The surface that the binder covers on this STAS/SEC14 domain-containing protein from Paenibacillaceae is made of helices, the strands beside them and their connecting loops. It mixes aromatic and aliphatic side chains with polar and charged ones. The binder is a 90-residue minibinder with three helices.

Target sequence: MIFYDSPQATVTWNEENKVVVLQWKSFAKGEQYRIPLNKVLELAVQKRTNKALYDSRHLAVISPDDQEWVAQEWYLRSMEAGITHSALIVPHKAIAKSSANRMLSGMDISNPTQEFHDIDEAFHWLATVK

Starting binder sequence: MSEEERREAERRLRVAERLLRELERRGLSPEVVRIYRRIIREFRREIRRASSSSSSSSSSSSSESEEARSAARFLFRFARFLLYMFAAFN

The two are predicted to dock like this:
């Protein structure tokens, strides 16, 4: 079910896995970036799911203003909407995340956000979440 | 706060500080970095408050220990989310 569609992004409901799916299609800034993210939260509330998948393979640079908005506002709203587990599909050249993951491994408290290079692996992981 | 709980909280704080340096290296916006740094300062303050009050009421001490653990969980979830959401793309 397509809940939101724009040149930059789609937000859909995956009924089989009970996952809100955001697929980025191109660079997005300002409202082009923020509206789809807010649609994820709206759909998660409507469907009463705690699971989101963000396909970011085609997303480019995220503006500083949009980063700030996510950090100051959207992230807390996502928690209030009930999202507890997020799967992010990232480009293969995202090597720097490996070093950050090594830093976290010694202090792993909980891992409610995971990165993947393959969307099927992401859905498999989300299926293990209650 | 027990001595073991204090040592664990301090270990988590050092990991959070290392993650902050990694976020800066990856070029996240300065304002996002400042938000994360502010949360680290609040976590450090909470650890000190919980440690100082250990000579006071034990129930106050227990409540402050839980606040410190809750703050630590938030910091790591927040840092992990920022890292995965932003650092690969900036």
């Amino acid at each position: 079910m397509i809940f939101y569609d724009s040149p930059q992004a789609t937000v859909t409901w995956n009924e089989e896995n009970k996952v809100v799916v955001l697929q980025w299609k191109s660079f997005a800034k300002g409202e082009q970036y923020r509206i789809p993210l807010n649609k994820v939260l709206e759909l998660a509330v409507q469907k009463r799911t705690n699971k989101a998948l963000y396909d970011s393979r085609h997303l480019a640079v995220i503006s500083p203003d949009d980063q700030e908005w996510v950090a100051q506002e959207w992230y807390l709203r996502s928690m209030e909407a009930g999202i507890t587990h997020s799967a992010l599909i990232v480009p293969h050249k995202a090597i720097a995340k490996s070093s950050a993951n090594r830093m976290l491994s010694g202090m792993d408290i909980s891992n409610p956000t995971q990165e993947f290079h393959d969307i099927d692996e992401a859905f498999h992981w989300l299926a293990t979440v209650k | 706060m027990s001595e073991e709980e204090r040592r664990e909280a301090e270990r988590r704080l050092r990991v959070a500080e290392r993650l902050l340096r990694e976020l800066e290296r990856r070029g996240l916006s300065p304002e996002v970095v400042r938000i994360y740094r502010r949360i680290i300062r609040e976590f450090r303050r909470e650890i000190r408050r919980a440690s100082s009050s250990s000579s006071s009421s034990s129930s106050s001490s227990s409540s402050e220990s839980e606040e410190a653990r809750s703050a630590a969980r938030f910091l790591f979830r927040f840092a992990r989310f920022l890292l995965y959401m932003f650092a690969a793309f900036n």

Every structure and binding outcome described here is computed, and none has been measured. The starting design cannot be placed on the target with confidence. Each mutant is made from the best design so far and compared with it, and all mutations are in the binder.

Predicted affinity class for S70R with R73Q: greatly improved. The binder now settles into a defined position, with Gln73 of its third helix against the target's Ile109, while Arg70 makes no steady contact. A neutral glutamine may suit that hydrophobic neighbor better than arginine does, but the two mutations arrive together and neither can take the credit. Both are carried forward in the new best design so far.

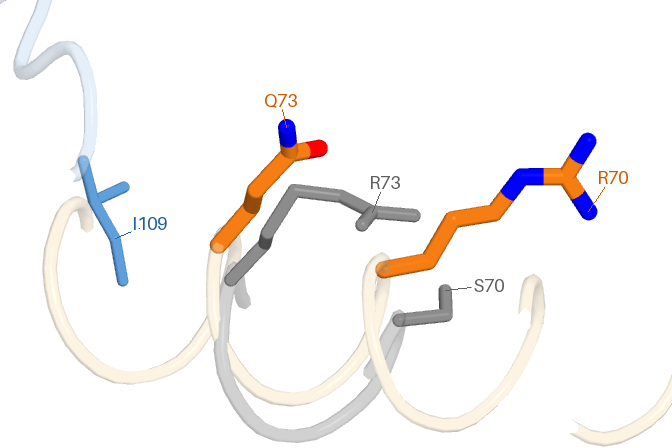
S70R and R73Q near the target's Ile109, with old side chains in gray, new ones in orange and target residues in blue. These views use one predicted model apiece and draw its polar contacts as dashes; the text follows the consensus of the predictions, so the two can differ.

It is through F74W and F81N that the binder is next modified, and its predicted affinity falls steeply. In the third helix, Phe74 had rested on the target's Tyr75 and Met79, and Phe81 on its Trp74 and Tyr75. The mutant has no reliable placement at all. Tryptophan may be too large for the first site, or asparagine too small and polar for the second. Neither is kept.

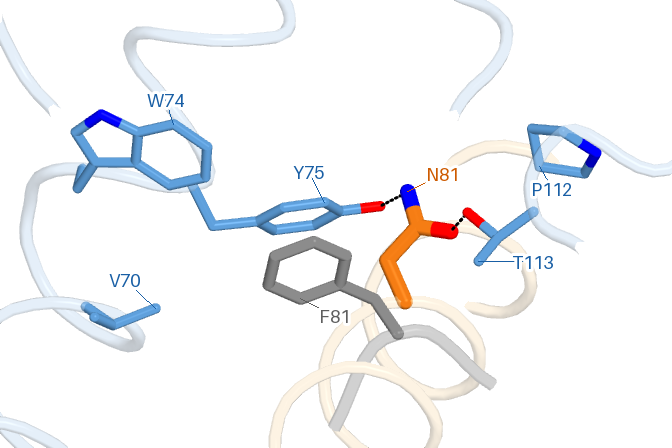
F81N with the target's Val70, Trp74, Tyr75, Pro112 and Thr113.

Y84A is evaluated for its effect on binding, and the computed call is strongly favorable. Tyr84, in the third helix, had hydrogen-bonded to the target's Asn101 and lain across Thr113, Gln114 and Glu115. Alanine touches Leu88 and Glu115 instead. Around it, the binder's Arg80 gives up a hydrogen bond to the target's Asn111 and forms a salt bridge with Glu115, while the binder's Phe81 and Met85 reach the target's Ser86 and Leu37, respectively. The bulky ring seems to have kept the helix from seating against the strands. Y84A joins the best design so far.

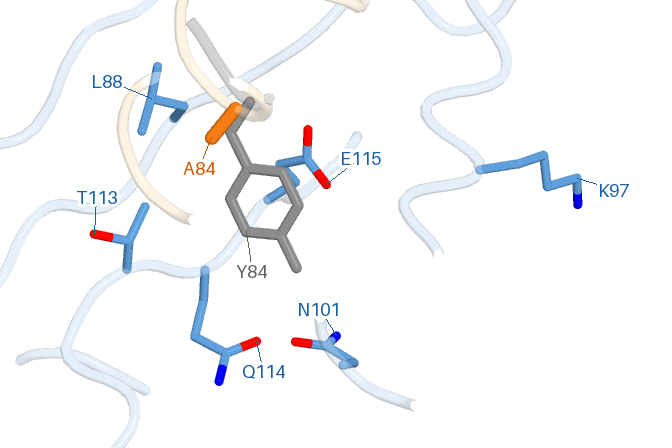
Y84A with the target's Leu88, Asn101, Thr113, Gln114 and Glu115.

Predicted affinity class for R18G: essentially unaltered. Arg18, in the first helix, leans on the target's Met103, which glycine only grazes. The contact appears dispensable, perhaps because other binder residues also cover that methionine. The mutation is not adopted.

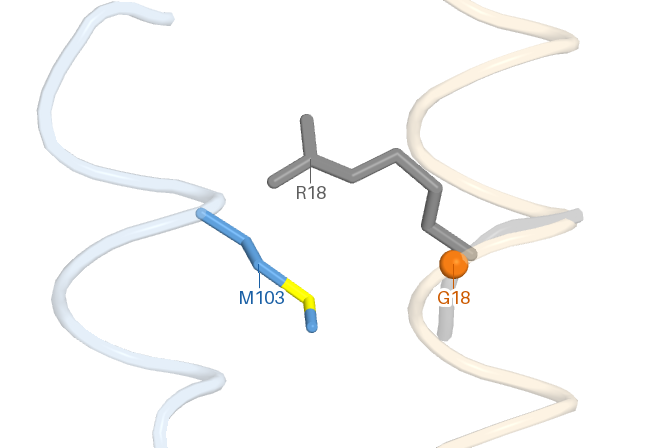
R18G beside the target's Met103.

With F76Y, the binder's expected affinity drops sharply. Phe76, in the third helix, sits among the target's Leu104, Met107 and Ile109, and with tyrosine there the complex is no longer modelled with confidence. The only addition is a hydroxyl, which probably finds neither room nor a hydrogen-bonding partner in this hydrophobic cluster. Phe76 stays.

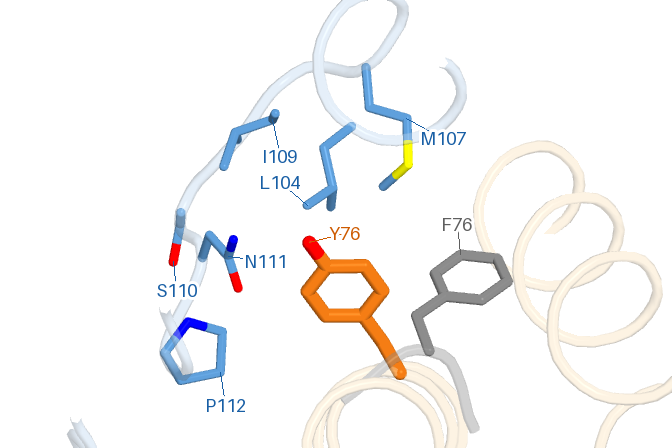
F76Y with the target's Leu104, Met107, Ile109 and neighboring loop residues.

For R12W together with V15T, the computed call is strongly unfavorable. Both lie in the first helix. Arg12 touches the target's Met107, and tryptophan extends this contact to Ile109, while position 15 moves from Met103 to Met107 on becoming threonine. The large indole may displace the helix, or threonine's hydroxyl may suit the methionines poorly. The pair is discarded.

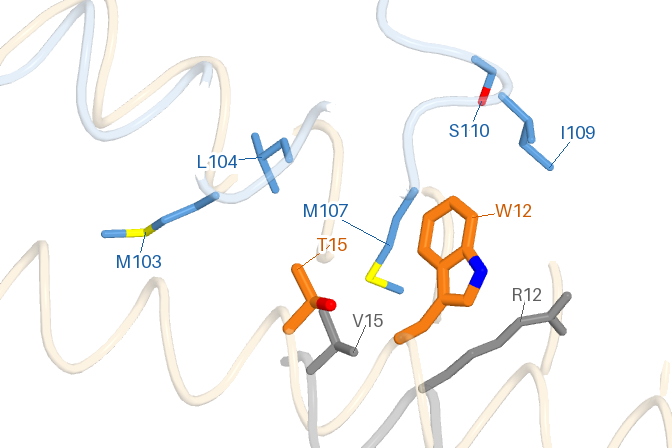
R12W and V15T with the target's Met103, Leu104, Met107 and Ile109.

Predicted affinity class for R12W with F89Q: severely compromised. Trp12 again reaches the target's Met107 and Ile109. Phe89, in the binder's tail, had nestled among the target's Ser56, Leu59, Ala60, Ile62 and Pro91, whereas glutamine touches only Val61 and Ile62 and hydrogen-bonds to the Ile62 backbone. That bond may be poor compensation for a buried ring, although the tryptophan could also be responsible. Neither mutation is retained.

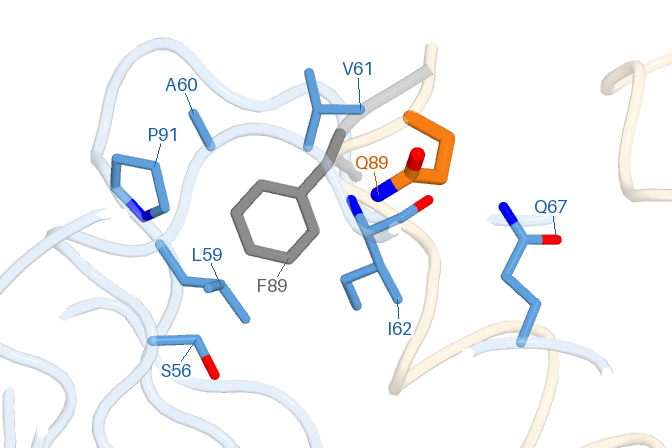
F89Q with the target's Ser56, Leu59, Ala60, Val61, Ile62 and Pro91.

When the binder is modified through R77L, its modelled affinity falls a long way. Arg77, in the third helix, hydrogen-bonds to the target's Ser110 and lies against Pro112. Leucine preserves the proline contact but cannot make the bond, and the binder's distant Phe89 also slips from the target's Ser56 and Pro91. The polar tip of arginine may help hold the helix in register, and Arg77 is kept.

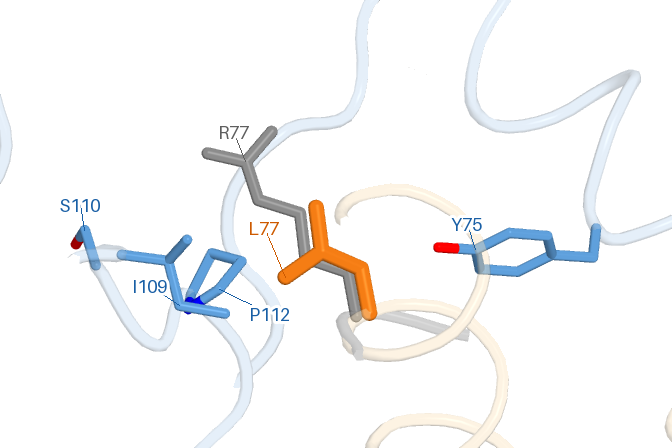
R77L with the target's Tyr75, Ile109, Ser110 and Pro112.

F81K and F86L are assessed together, and the prediction is strongly unfavorable. In the third helix, Phe81 had met the target's Trp74, Tyr75 and Ser86, and Phe86 its Ile62, Gln67 and Val70. The mutant cannot be positioned with any certainty. Burying a charged lysine where a ring had been is a plausible cause, but this pair alone cannot establish it. Both are set aside.

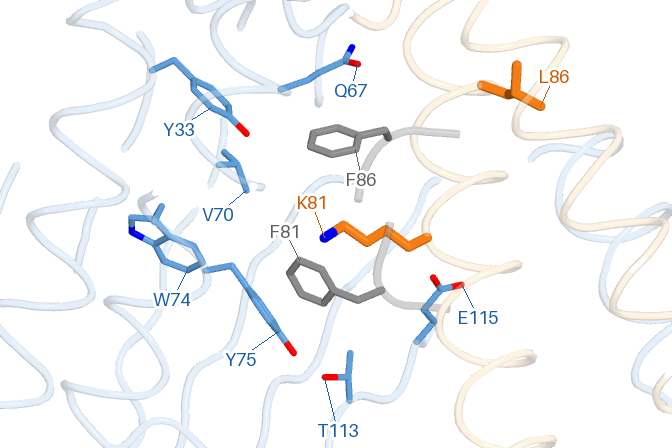
F81K and F86L with the target's Gln67, Val70, Trp74 and Tyr75.

Predicted affinity class for R12Y: compromised. Tyrosine trades the arginine's contact with the target's Met107 for one with Ile109. The second helix shifts as well, its Val32 moving from the target's Gln67 to Gln72. Taken with the tryptophan mutants, this suggests that a ring at position 12 disturbs the overall fit, despite its hydrophobic neighbors. Arg12 remains.

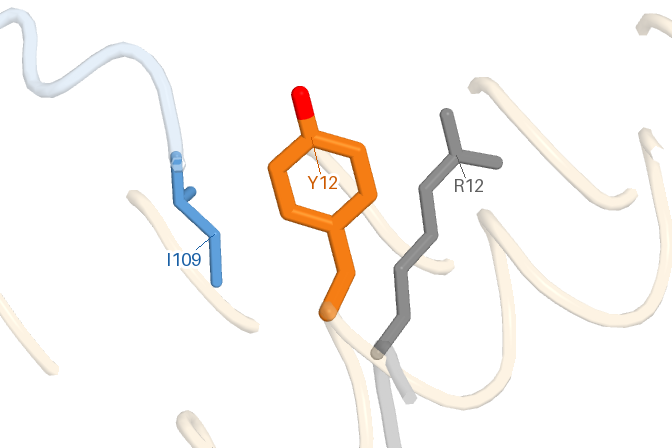
R12Y near the target's Ile109, with the old binder laid onto the new pose.

E31A and F86L modify the binder together, and its predicted affinity holds steady. Alanine at position 31, in the second helix, still touches the target's Glu68 but removes the close approach of like charges. Leu86 meets the same target residues as Phe86: Ile62, Gln67 and Val70. Unless a gain is masking a loss, leucine is tolerated here, which points to lysine as the likelier problem in the F81K and F86L mutant. The best design so far is unchanged.

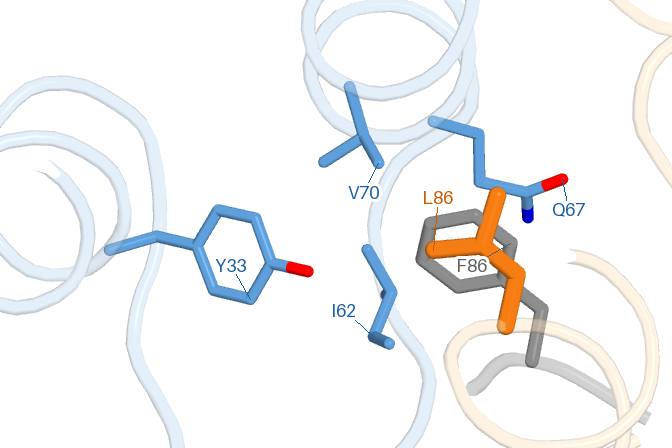
F86L with the target's Tyr33, Ile62, Gln67 and Val70.

On S29A, the computed call is unfavorable. Ser29, in the loop before the second helix, touches the target's Pro64 and Gln67 and makes a backbone hydrogen bond with the latter. Alanine keeps that bond but leaves Pro64, and the binder's Glu22 loses its hydrogen bond to the target's Ser99. Serine often caps the start of a helix, so its hydroxyl may matter for the binder's own shape. The mutation is dropped.

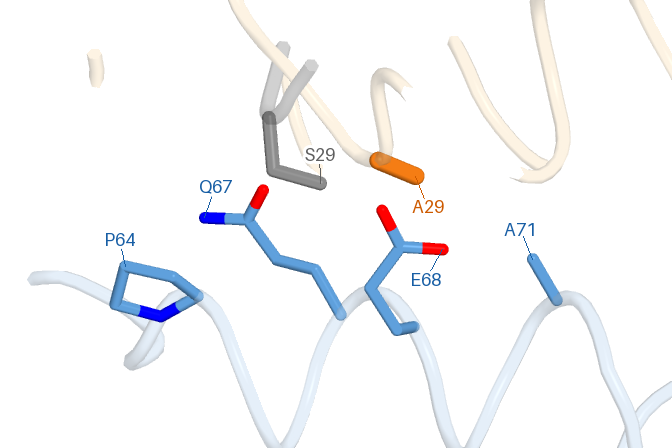
S29A with the target's Pro64, Gln67, Glu68 and Ala71.

Predicted affinity class for L19F with R77I: compromised. In the first helix, phenylalanine adds the target's Leu104 to the Ala100 and Met103 that Leu19 already covers. Ile77, like leucine before it, keeps the target's Pro112 and loses the hydrogen bond to Ser110. The decline is milder than with R77L, but whether Phe19 cushions it is unresolved. Neither is carried forward.

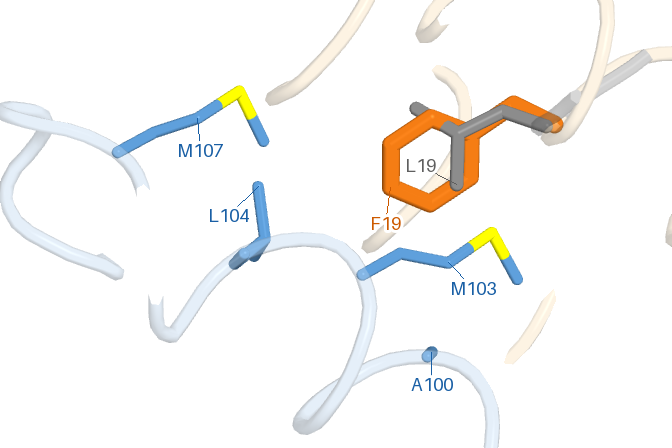
L19F with the target's Ala100, Met103, Leu104 and Met107.

After modification through R26F and I35Y, the binder's expected affinity stays about level. Arg26, in the first helix, only brushes the target, whereas phenylalanine lies on its Ala96, Lys97 and Ser98. Tyr35, in the second helix, meets the target's Gln72 just as isoleucine does. These largely polar surroundings may offer little reward for aromatic rings, and the pair is not taken up.

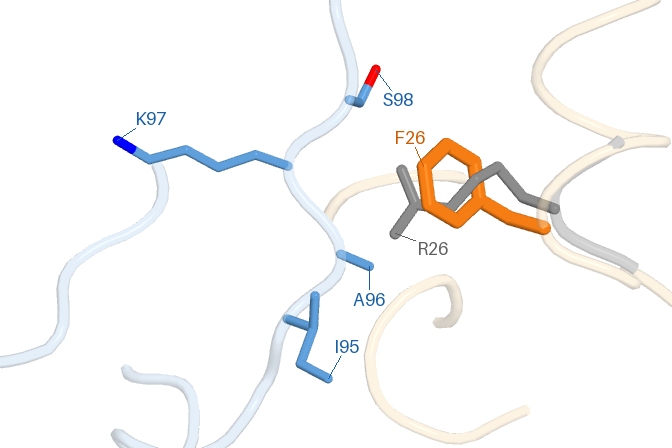
R26F with the target's Ile95, Ala96, Lys97 and Ser98.

R49E is evaluated, and the predicted effect on binding is neutral. Neither arginine nor glutamate at this position in the second helix makes lasting contact with the target, which probably explains why reversing the charge matters so little. Arg49 is left in place.

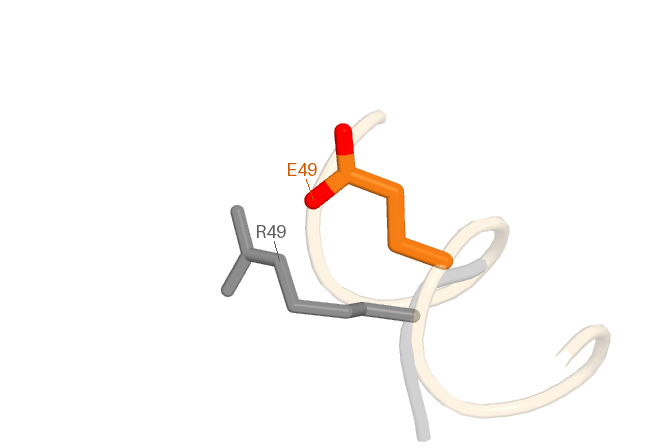
R49E, with no target residue close enough to be drawn.

Predicted affinity class for R77V: severely compromised. Valine retains the contact with the target's Pro112 and gives up the hydrogen bond to Ser110. Every aliphatic replacement tried here shares that loss, suggesting that packing on the proline is not enough. Valine's low helix propensity may add to the cost. Arg77 stays.

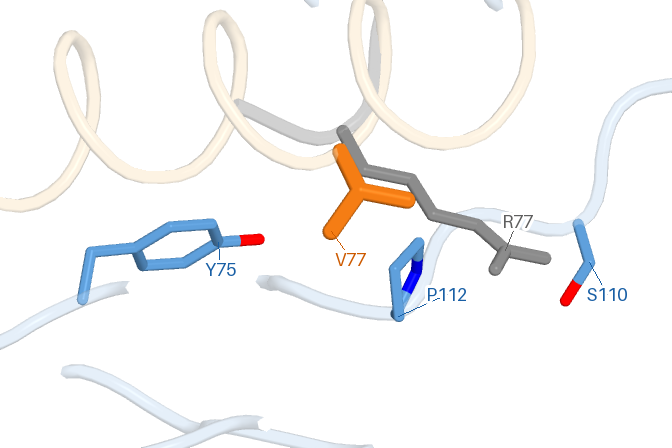
R77V with the target's Tyr75, Ser110 and Pro112.

The binder is modified through V32I, and its computed affinity falls. Val32, in the second helix, fits against the target's Gln67 and Ala71, and isoleucine also reaches Glu68. However, the binder's nearby Ser29 loses its hold on the target's Pro64 and Gln67, including the backbone hydrogen bond. The extra carbon seems to wedge this corner apart, and valine is retained.

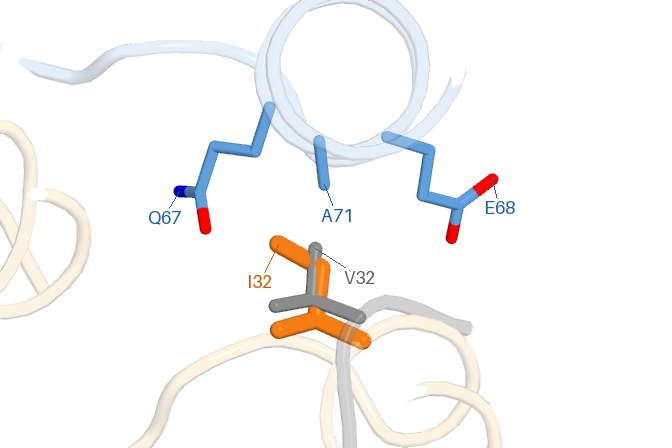
V32I with the target's Gln67, Glu68 and Ala71.

For E31L combined with F78L, the predicted call is strongly unfavorable. Leu31 stays against the target's Glu68 without the like charge. Phe78, in the third helix, had spanned the target's Ala71 and Tyr75, but leucine reaches only Tyr75. Any relief of repulsion appears to be outweighed, and both mutations are discarded.

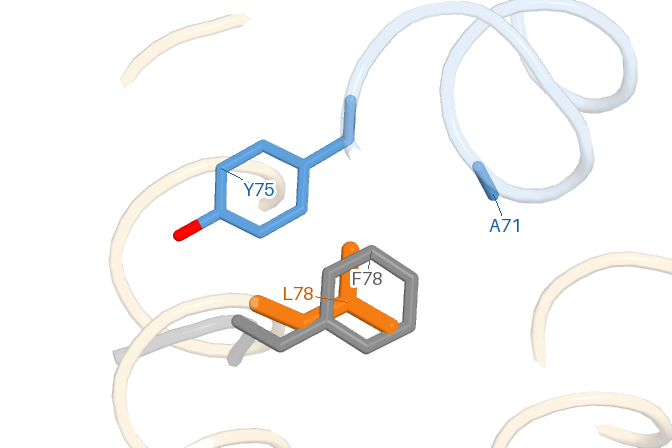
F78L, from the double mutant, with the target's Ala71 and Tyr75.

Predicted affinity class for F78L alone: severely compromised. Leucine again loses the target's Ala71, and the binder's Ser29 and Phe89 loosen from the target's Gln67 and Ile62, respectively. This mutation is therefore sufficient for a large decline without E31L. The full ring is probably needed to fill the space along the target helix, and Phe78 is kept.

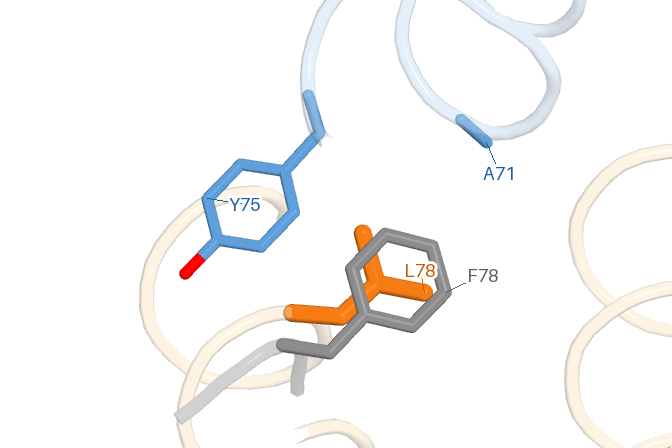
F78L alone with the target's Ala71 and Tyr75.

The best design overall carries S70R, R73Q and Y84A. It is predicted to bind far better than the starting design, and its interface is modelled with confidence.

Final binder sequence: MSEEERREAERRLRVAERLLRELERRGLSPEVVRIYRRIIREFRREIRRASSSSSSSSSSSSSESEEARRAAQFLFRFARFLLAMFAAFN

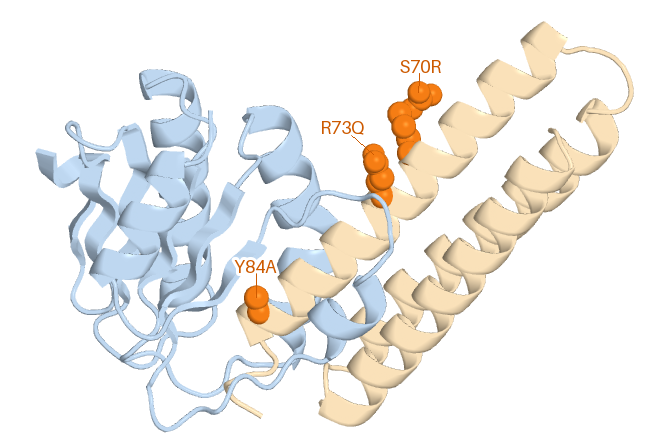
The whole final complex, with the target in pale blue, the binder in pale orange and the side chains that differ from the start as orange spheres.

The predictions favor a binder whose third helix carries the interface. Single mutations support phenylalanine at binder position 76, against the target's Leu104, Met107 and Ile109, and at 78, across its Ala71 and Tyr75. They also support arginine at 77, where it can hydrogen-bond to the target's Ser110. Position 84 is best kept small, apparently letting the helix approach the strands and Arg80 pair with the target's Glu115. Phenylalanines at binder positions 74, 81 and 89 look worth preserving, though they were changed only in pairs, and 86 seems to accept leucine too. Arg70 and Gln73 are supported only as a combination.

At the edges, the predictions prefer the binder's Ser29 and a compact Val32 beside the target's Gln67, and Arg12 near its Met107. Binder positions 18 and 49 appear permissive, and the paired changes tried at 26 and 35 bring no net gain. The things to avoid are polar groups in the hydrophobic sites, a shorter side chain at 78, purely aliphatic ones at 77, and added bulk at 12, 32 or 84. On this target, a side chain that touches more residues is often no better in the models, and several such mutations unsettle contacts elsewhere.